Designing a nanobody against a Nepenthes gracilis GAT domain

A methionine sits on a helix of the target, a GAT domain-containing protein from Nepenthes gracilis, in a site it shares with leucines, threonines and two acidic residues. All structures and binding outcomes described here are computed predictions, with no measurements behind them.

Target sequence: MQASVGMPINALRRLDETTASEVESSSIESMRNVMDLLANMLQAIDPKNHMAVKDKVIVDLIDRCRANQTKLMQMLTTTVDEGLLALGLELNDALQCALDKHDAIRFVLSVGHAWML

Starting nanobody: QVQLVESGGGLVQAEGSLRLSCLVSGDIFSRALLGWYRQAPGKQREFVARILKTSFTGYADSVRGRFTISKDNSKKTLYLQMGSLQPEDTAVYYCRLWSGMDYWGQGTQVTVSS

Computed backbone of the complex, before any changes:
Amino acid sequence: MQASVGMPINALRRLDETTASEVESSSIESMRNVMDLLANMLQAIDPKNHMAVKDKVIVDLIDRCRANQTKLMQMLTTTVDEGLLALGLELNDALQCALDKHDAIRFVLSVGHAWML
Amino acid sequence: QVQLVESGGGLVQAEGSLRLSCLVSGDIFSRALLGWYRQAPGKQREFVARILKTSFTGYADSVRGRFTISKDNSKKTLYLQMGSLQPEDTAVYYCRLWSGMDYWGQGTQVTVSS
Repeated sequence: MQASVGMPINALRRLDETTASEVESSSIESMRNVMDLLANMLQAIDPKNHMAVKDKVIVDLIDRCRANQTKLMQMLTTTVDEGLLALGLELNDALQCALDKHDAIRFVLSVGHAWML
Repeated sequence: QVQLVESGGGLVQAEGSLRLSCLVSGDIFSRALLGWYRQAPGKQREFVARILKTSFTGYADSVRGRFTISKDNSKKTLYLQMGSLQPEDTAVYYCRLWSGMDYWGQGTQVTVSS
């Protein structure tokens, strides 16, 4: 007698959707943790020492935040979870703010170097 | 006040094409998450397509490959190009804008005859 009757197709579909929503929620929380660390490190930079923005840890966090923002934007175009949509849009704005702060510091450093010639 | 006004709906034969437009009043258009939803008679409103910025797009499986979402920031207009239309695409189509607050248009009727 066959004992390996599979789950009903509706149950399999529902389980898959729940797993996707949990992955999306876990991804948003992980992205926020990385962004928060970057934001704290950028805030701690001495205003007179912009070279600190080239610190290896900051560069790694920036790369991760940029990659995360790309993933987040793609997720936001497909998620069916309205709560995750709201949280993700809020995170995307915060990510953009942190990345803009980094880019502003790098621009000041770039312009300062150019003017010294 | 943000307002969304859909247009371009109508009656079309199966396998036909239609382009919907959504004109958005307000300064939040360029960075907002914009989308199309639809509601067929007796059914729940369902996601059709979304766009964030100009290049991040997503589609419901039922329309992928047949529908194209796009926008023109200078005209503050969101578009849905609908091709290979089938009777099951018959619905009221709604424009949605999300930017911390949720805005919906009044809807435009699309009817696909066999």

Numbering runs sequentially along each chain, not by an antibody scheme. In the binder's CDR2 loop, L52, K53 and F56 gather around that methionine, M73, while R50 hydrogen-bonds to the target backbone at L76 and T79. Binder L33 in CDR1 and W98 in CDR3 meet target L89, and R96 in CDR3 forms a salt bridge with target E82. Each design builds on the best design so far, and its replacements carry forward only if predicted binding improves.

Problem 1. What does R50I+G58T do to the starting nanobody?

Solution. Predicted binding is greatly reduced, and no reliable pose emerges. Isoleucine cannot make arginine's side-chain hydrogen bonds, and threonine adds bulk where binder G58 grazes target T77 and T78. Either could be responsible.

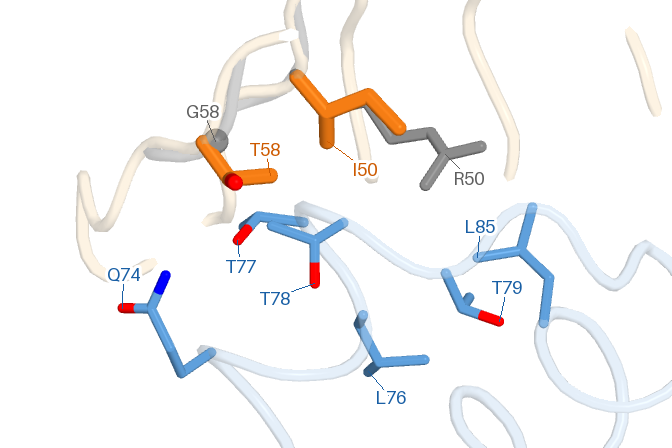
R50I+G58T laid onto the earlier pose, with old side chains gray, new ones orange and target residues, including L76, T77 and T79, blue. Each close-up shows one of several predicted models, with close polar atoms joined by dashes; the text goes by what most predictions agree on, which may be fewer bonds.

Problem 2. How does L33Y+L52I fare?

Solution. Predicted binding is essentially unchanged. Binder Y33 gives up target L85, keeps L89 and hydrogen-bonds to N92 and D93, while I52 adds target T77 to its contacts. The new hydrogen bonds may only repay the cost of displacing water.

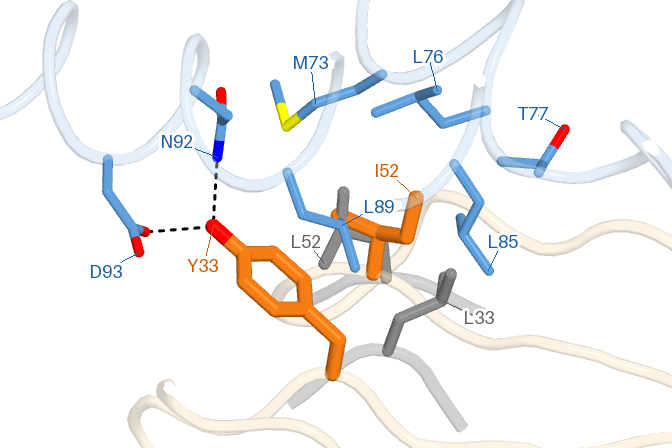
L33Y+L52I beside target M73, T77, L89, N92 and D93.

Problem 3. What follows from R50V+L52Q?

Solution. Predicted binding is much weaker, with no dependable pose. Valine cannot reproduce the hydrogen bonds of binder R50, and glutamine brings a polar amide to the hydrophobic target residues M73 and L76. Both are plausible costs.

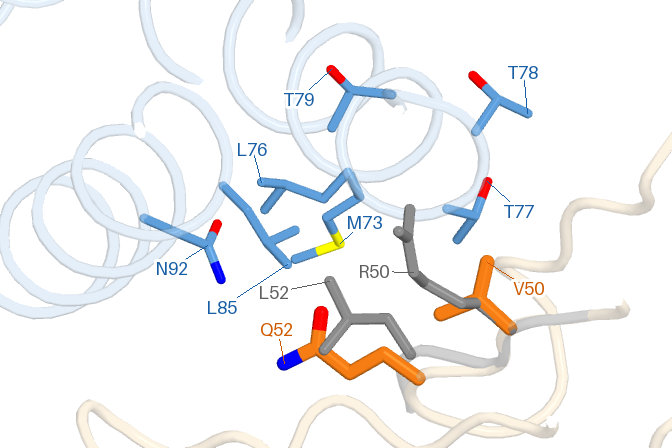
R50V+L52Q laid onto the earlier pose, near target M73, L76 and T79.

Problem 4. What is the effect of T54N+F56L+W98L?

Solution. Predicted binding is improved, and all three carry forward. Binder N54 gains contact with target M73, L56 keeps M73 while trading T70 and Q74 for T77, and L98 keeps L89 while trading A86 for L85. The pose shifts, and binder framework residue F47 meets target V80. Leucines may seat better than the bulky rings, but no single replacement can take the credit.

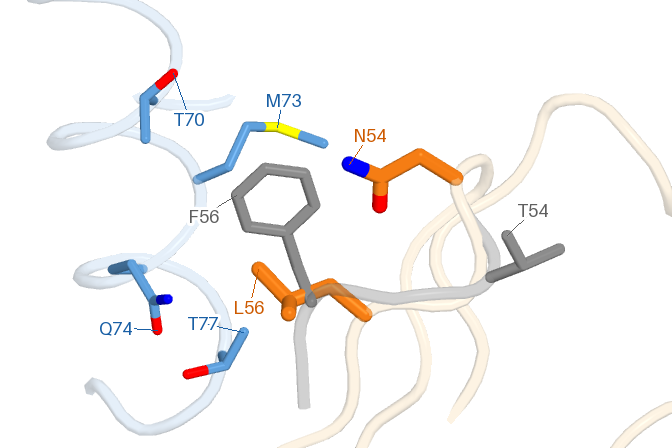
T54N+F56L with target T70, M73, Q74 and T77.

Problem 5. How does L52D+G58T+R96N compare with the best design so far?

Solution. It is predicted to weaken binding sharply, and the binder cannot be placed with confidence. Aspartate puts a charge where leucine lay against target M73 and L76, while asparagine lacks the charge to pair with target E82. Binder T58 may also crowd the interface.

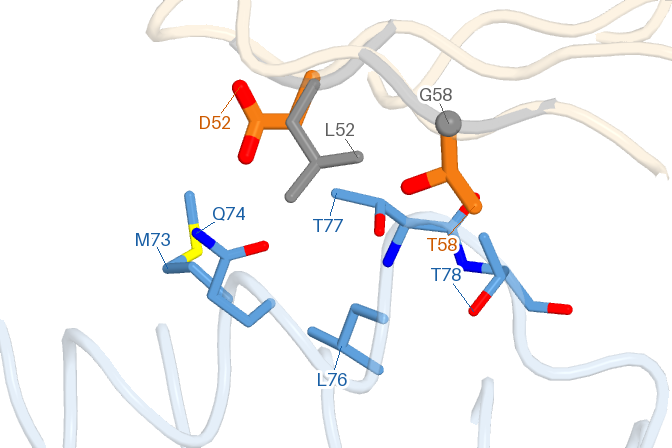
L52D+G58T laid onto the earlier pose, near target M73, L76, T77 and T78.

Problem 6. What happens with L33I+L56G?

Solution. Predicted binding is far weaker. Binder I33 still meets target L89, but G56, lacking a side chain, loses M73 and only brushes T77. The pose shifts and binder L52 leaves target L76, so lost hydrophobic packing is a likely cause.

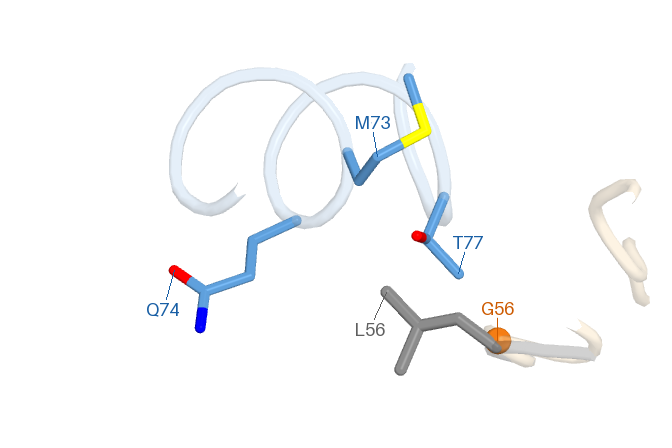
L56G with target M73, Q74 and T77.

Problem 7. Where does L52M+R96A lead?

Solution. Predicted binding is greatly reduced. Methionine keeps leucine's target partners, but alanine removes the salt bridge to target E82. In the shifted pose, binder R50 also loses target L85, and binder L98 loses L89. The missing charge pair is the leading suspect, though it is not tested alone.

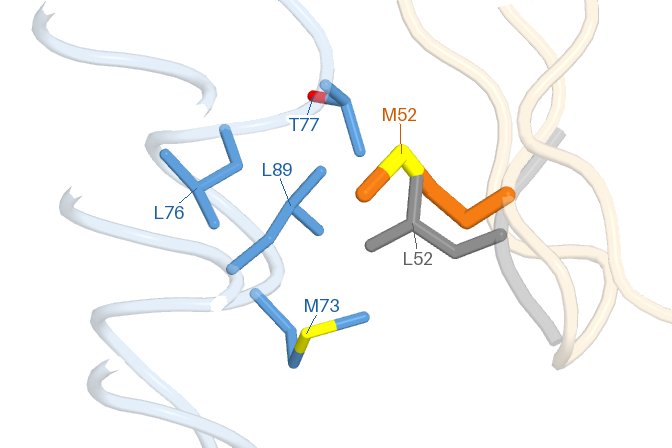
L52M with target M73, L76, T77 and L89.

Problem 8. What does L33V+S55G change?

Solution. Predicted binding is stronger, and both are kept. The smaller V33 still reaches target L89, and binder position 55 has no lasting contact before or after. The pose shifts and binder L98 loses target L89, so the contacts do not explain the gain. Glycine might let CDR2 turn more easily.

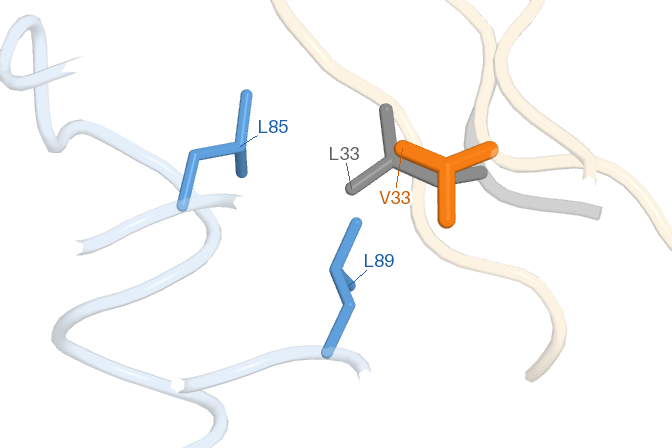
L33V with target L85 and L89.

Problem 9. How does the binder respond to V33I+L56M?

Solution. Predicted binding is reduced. Binder I33 keeps target L89, M56 adds target Q74 to M73 and T77, and binder N54 picks up M73. These extra contacts leave the decline unexplained.

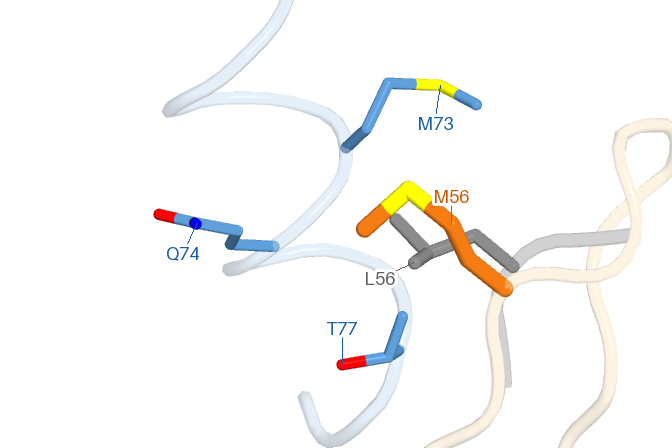
L56M with target M73, Q74 and T77.

Problem 10. What comes of V33L+L56P+S99A?

Solution. This design is predicted to weaken binding. Binder L33 keeps target L89, and position 99 has no stable contact either way. Proline holds target M73 but loses T77 and restricts the loop backbone, which may contribute.

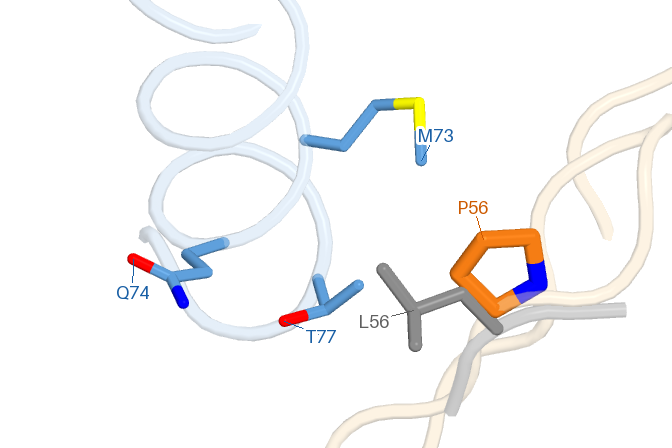
L56P with target M73, Q74 and T77.

Problem 11. What is expected of R50A+L52S+Y59T?

Solution. Predicted binding is much weaker, and no convincing pose appears. Binder Y59 only skims target T77 and T78, so the likelier losses are the hydrogen bonds of R50 and the packing of L52, which these short side chains would struggle to replace.

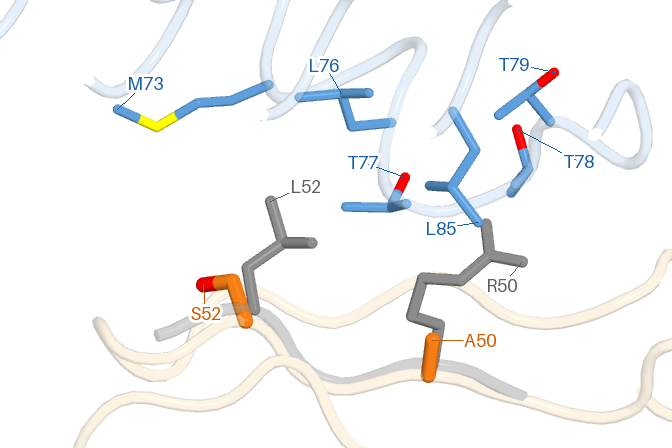
R50A+L52S laid onto the earlier pose, near target M73, L76, T77 and T79.

Problem 12. How does V33T+T57A perform?

Solution. The pair is predicted to strengthen binding and carries forward. Threonine, shaped much like valine, keeps target L89, and binder A57 grazes target T77 as its predecessor did. Binder L98 regains target L89, which may account for some of the benefit.

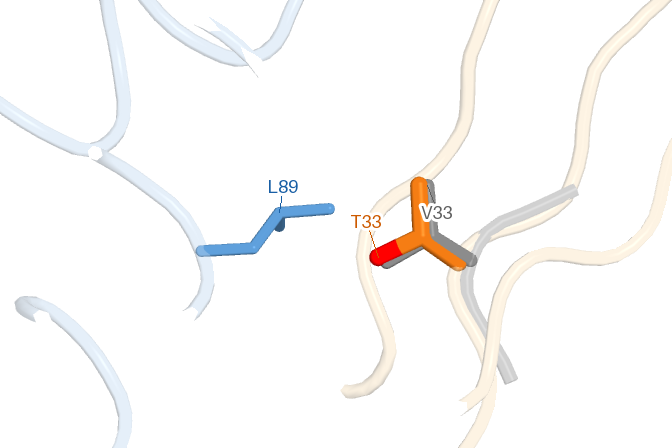
V33T beside target L89.

Problem 13. What results from L52I+G58P?

Solution. Predicted binding is greatly reduced. The binder adopts a different pose, with I52 leaving target M73, L76 and T77 for V80, E82 and L85, and P58 meeting E82. Because L52I is tolerated in design 2, proline is the likelier cause, although the background differs.

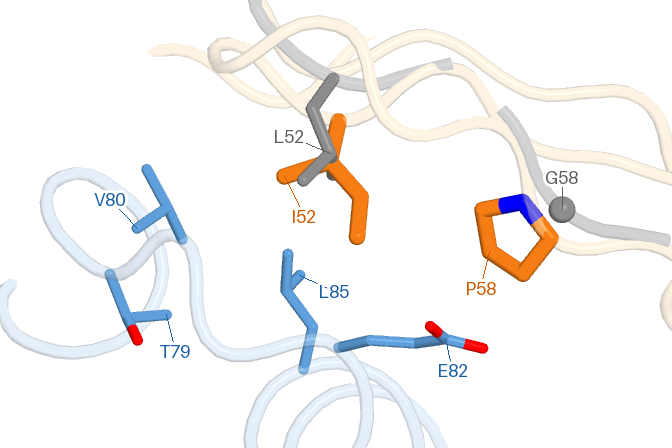
L52I+G58P with the old binder laid onto the new pose, near target V80, E82 and L85.

Problem 14. What does G58H+Y59I do?

Solution. Predicted binding is far weaker, with no trustworthy pose. Both original residues touch target T77 and T78 only lightly. Glycine's small size may allow a close approach that histidine blocks, though Y59I could contribute.

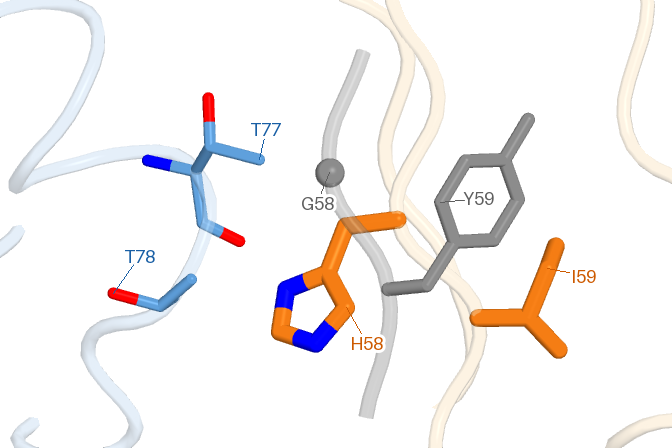
G58H+Y59I laid onto the earlier pose, near target T77 and T78.

Problem 15. How does T33L+L52F+A57T turn out?

Solution. Predicted binding is weaker. Binder L33 adds target L85 and F52 adds target L89, but binder K53 loses the salt bridge it makes with target D93 in the best design so far. That loss, the larger ring or the reversal of design 12 could each matter.

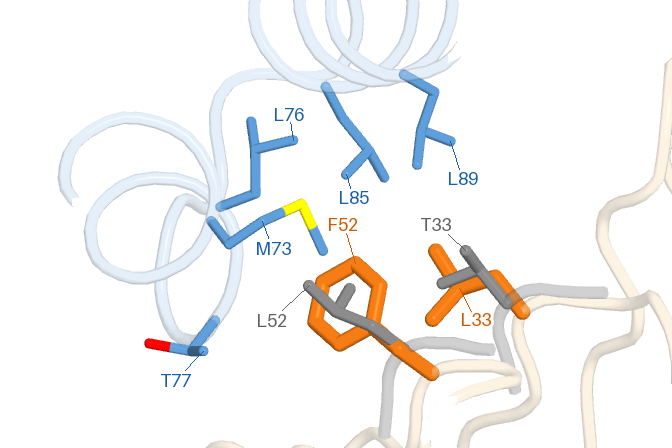
T33L+L52F with target M73, L76, T77, L85 and L89.

Problem 16. What is the outcome of L52A+Y59V?

Solution. Predicted binding is sharply reduced. Binder A52 scarcely reaches target M73, and V59 only brushes T78. Binder T33, K53 and L56 also lose target L89, D93 and T77 respectively, suggesting that the whole interface loosens.

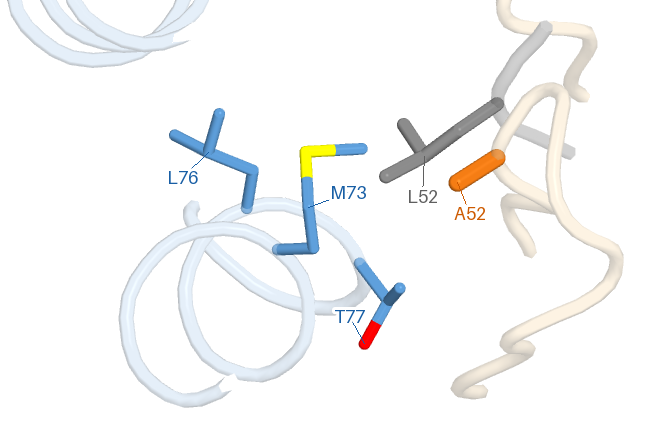
L52A with target M73, L76 and T77.

The best overall is design 12, which carries L33T+T54N+S55G+F56L+T57A+W98L. Its predicted binding is much stronger than that of the starting nanobody, and its interface is modelled with confidence.

Final sequence: QVQLVESGGGLVQAEGSLRLSCLVSGDIFSRATLGWYRQAPGKQREFVARILKNGLAGYADSVRGRFTISKDNSKKTLYLQMGSLQPEDTAVYYCRLLSGMDYWGQGTQVTVSS

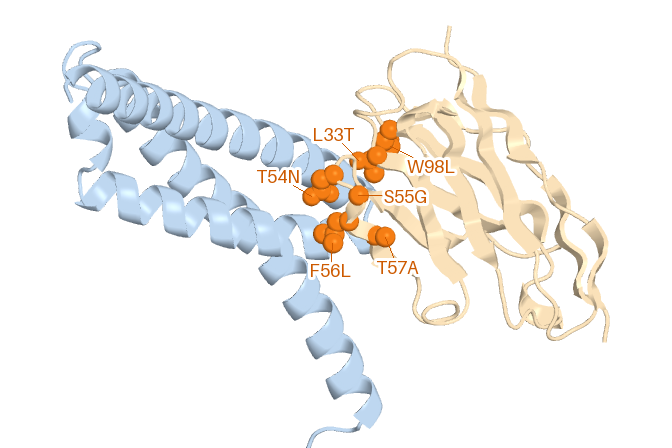
The final complex, with the target pale blue, the binder pale orange and side chains that differ from the start as orange spheres.

The predictions favor a binder that combines moderate hydrophobic bulk with well-placed positive charges. Binder leucines 52 and 56 cover the target helix around M73 and T77, binder L98 rests on target L85 and L89, and framework F47 meets target T78 and V80. Binder R50 hydrogen-bonds to the target backbone at L76 and T79, while binder K53 and R96 pair with target D93 and E82. A compact threonine at binder position 33, facing target L89, is favored alongside G55 and A57, though none is tested alone.

The predictions disfavor designs that remove R50 or R96, make position 52 small or polar, put glycine or proline at 56, or replace G58. Extra contacts alone do not reliably improve predicted binding.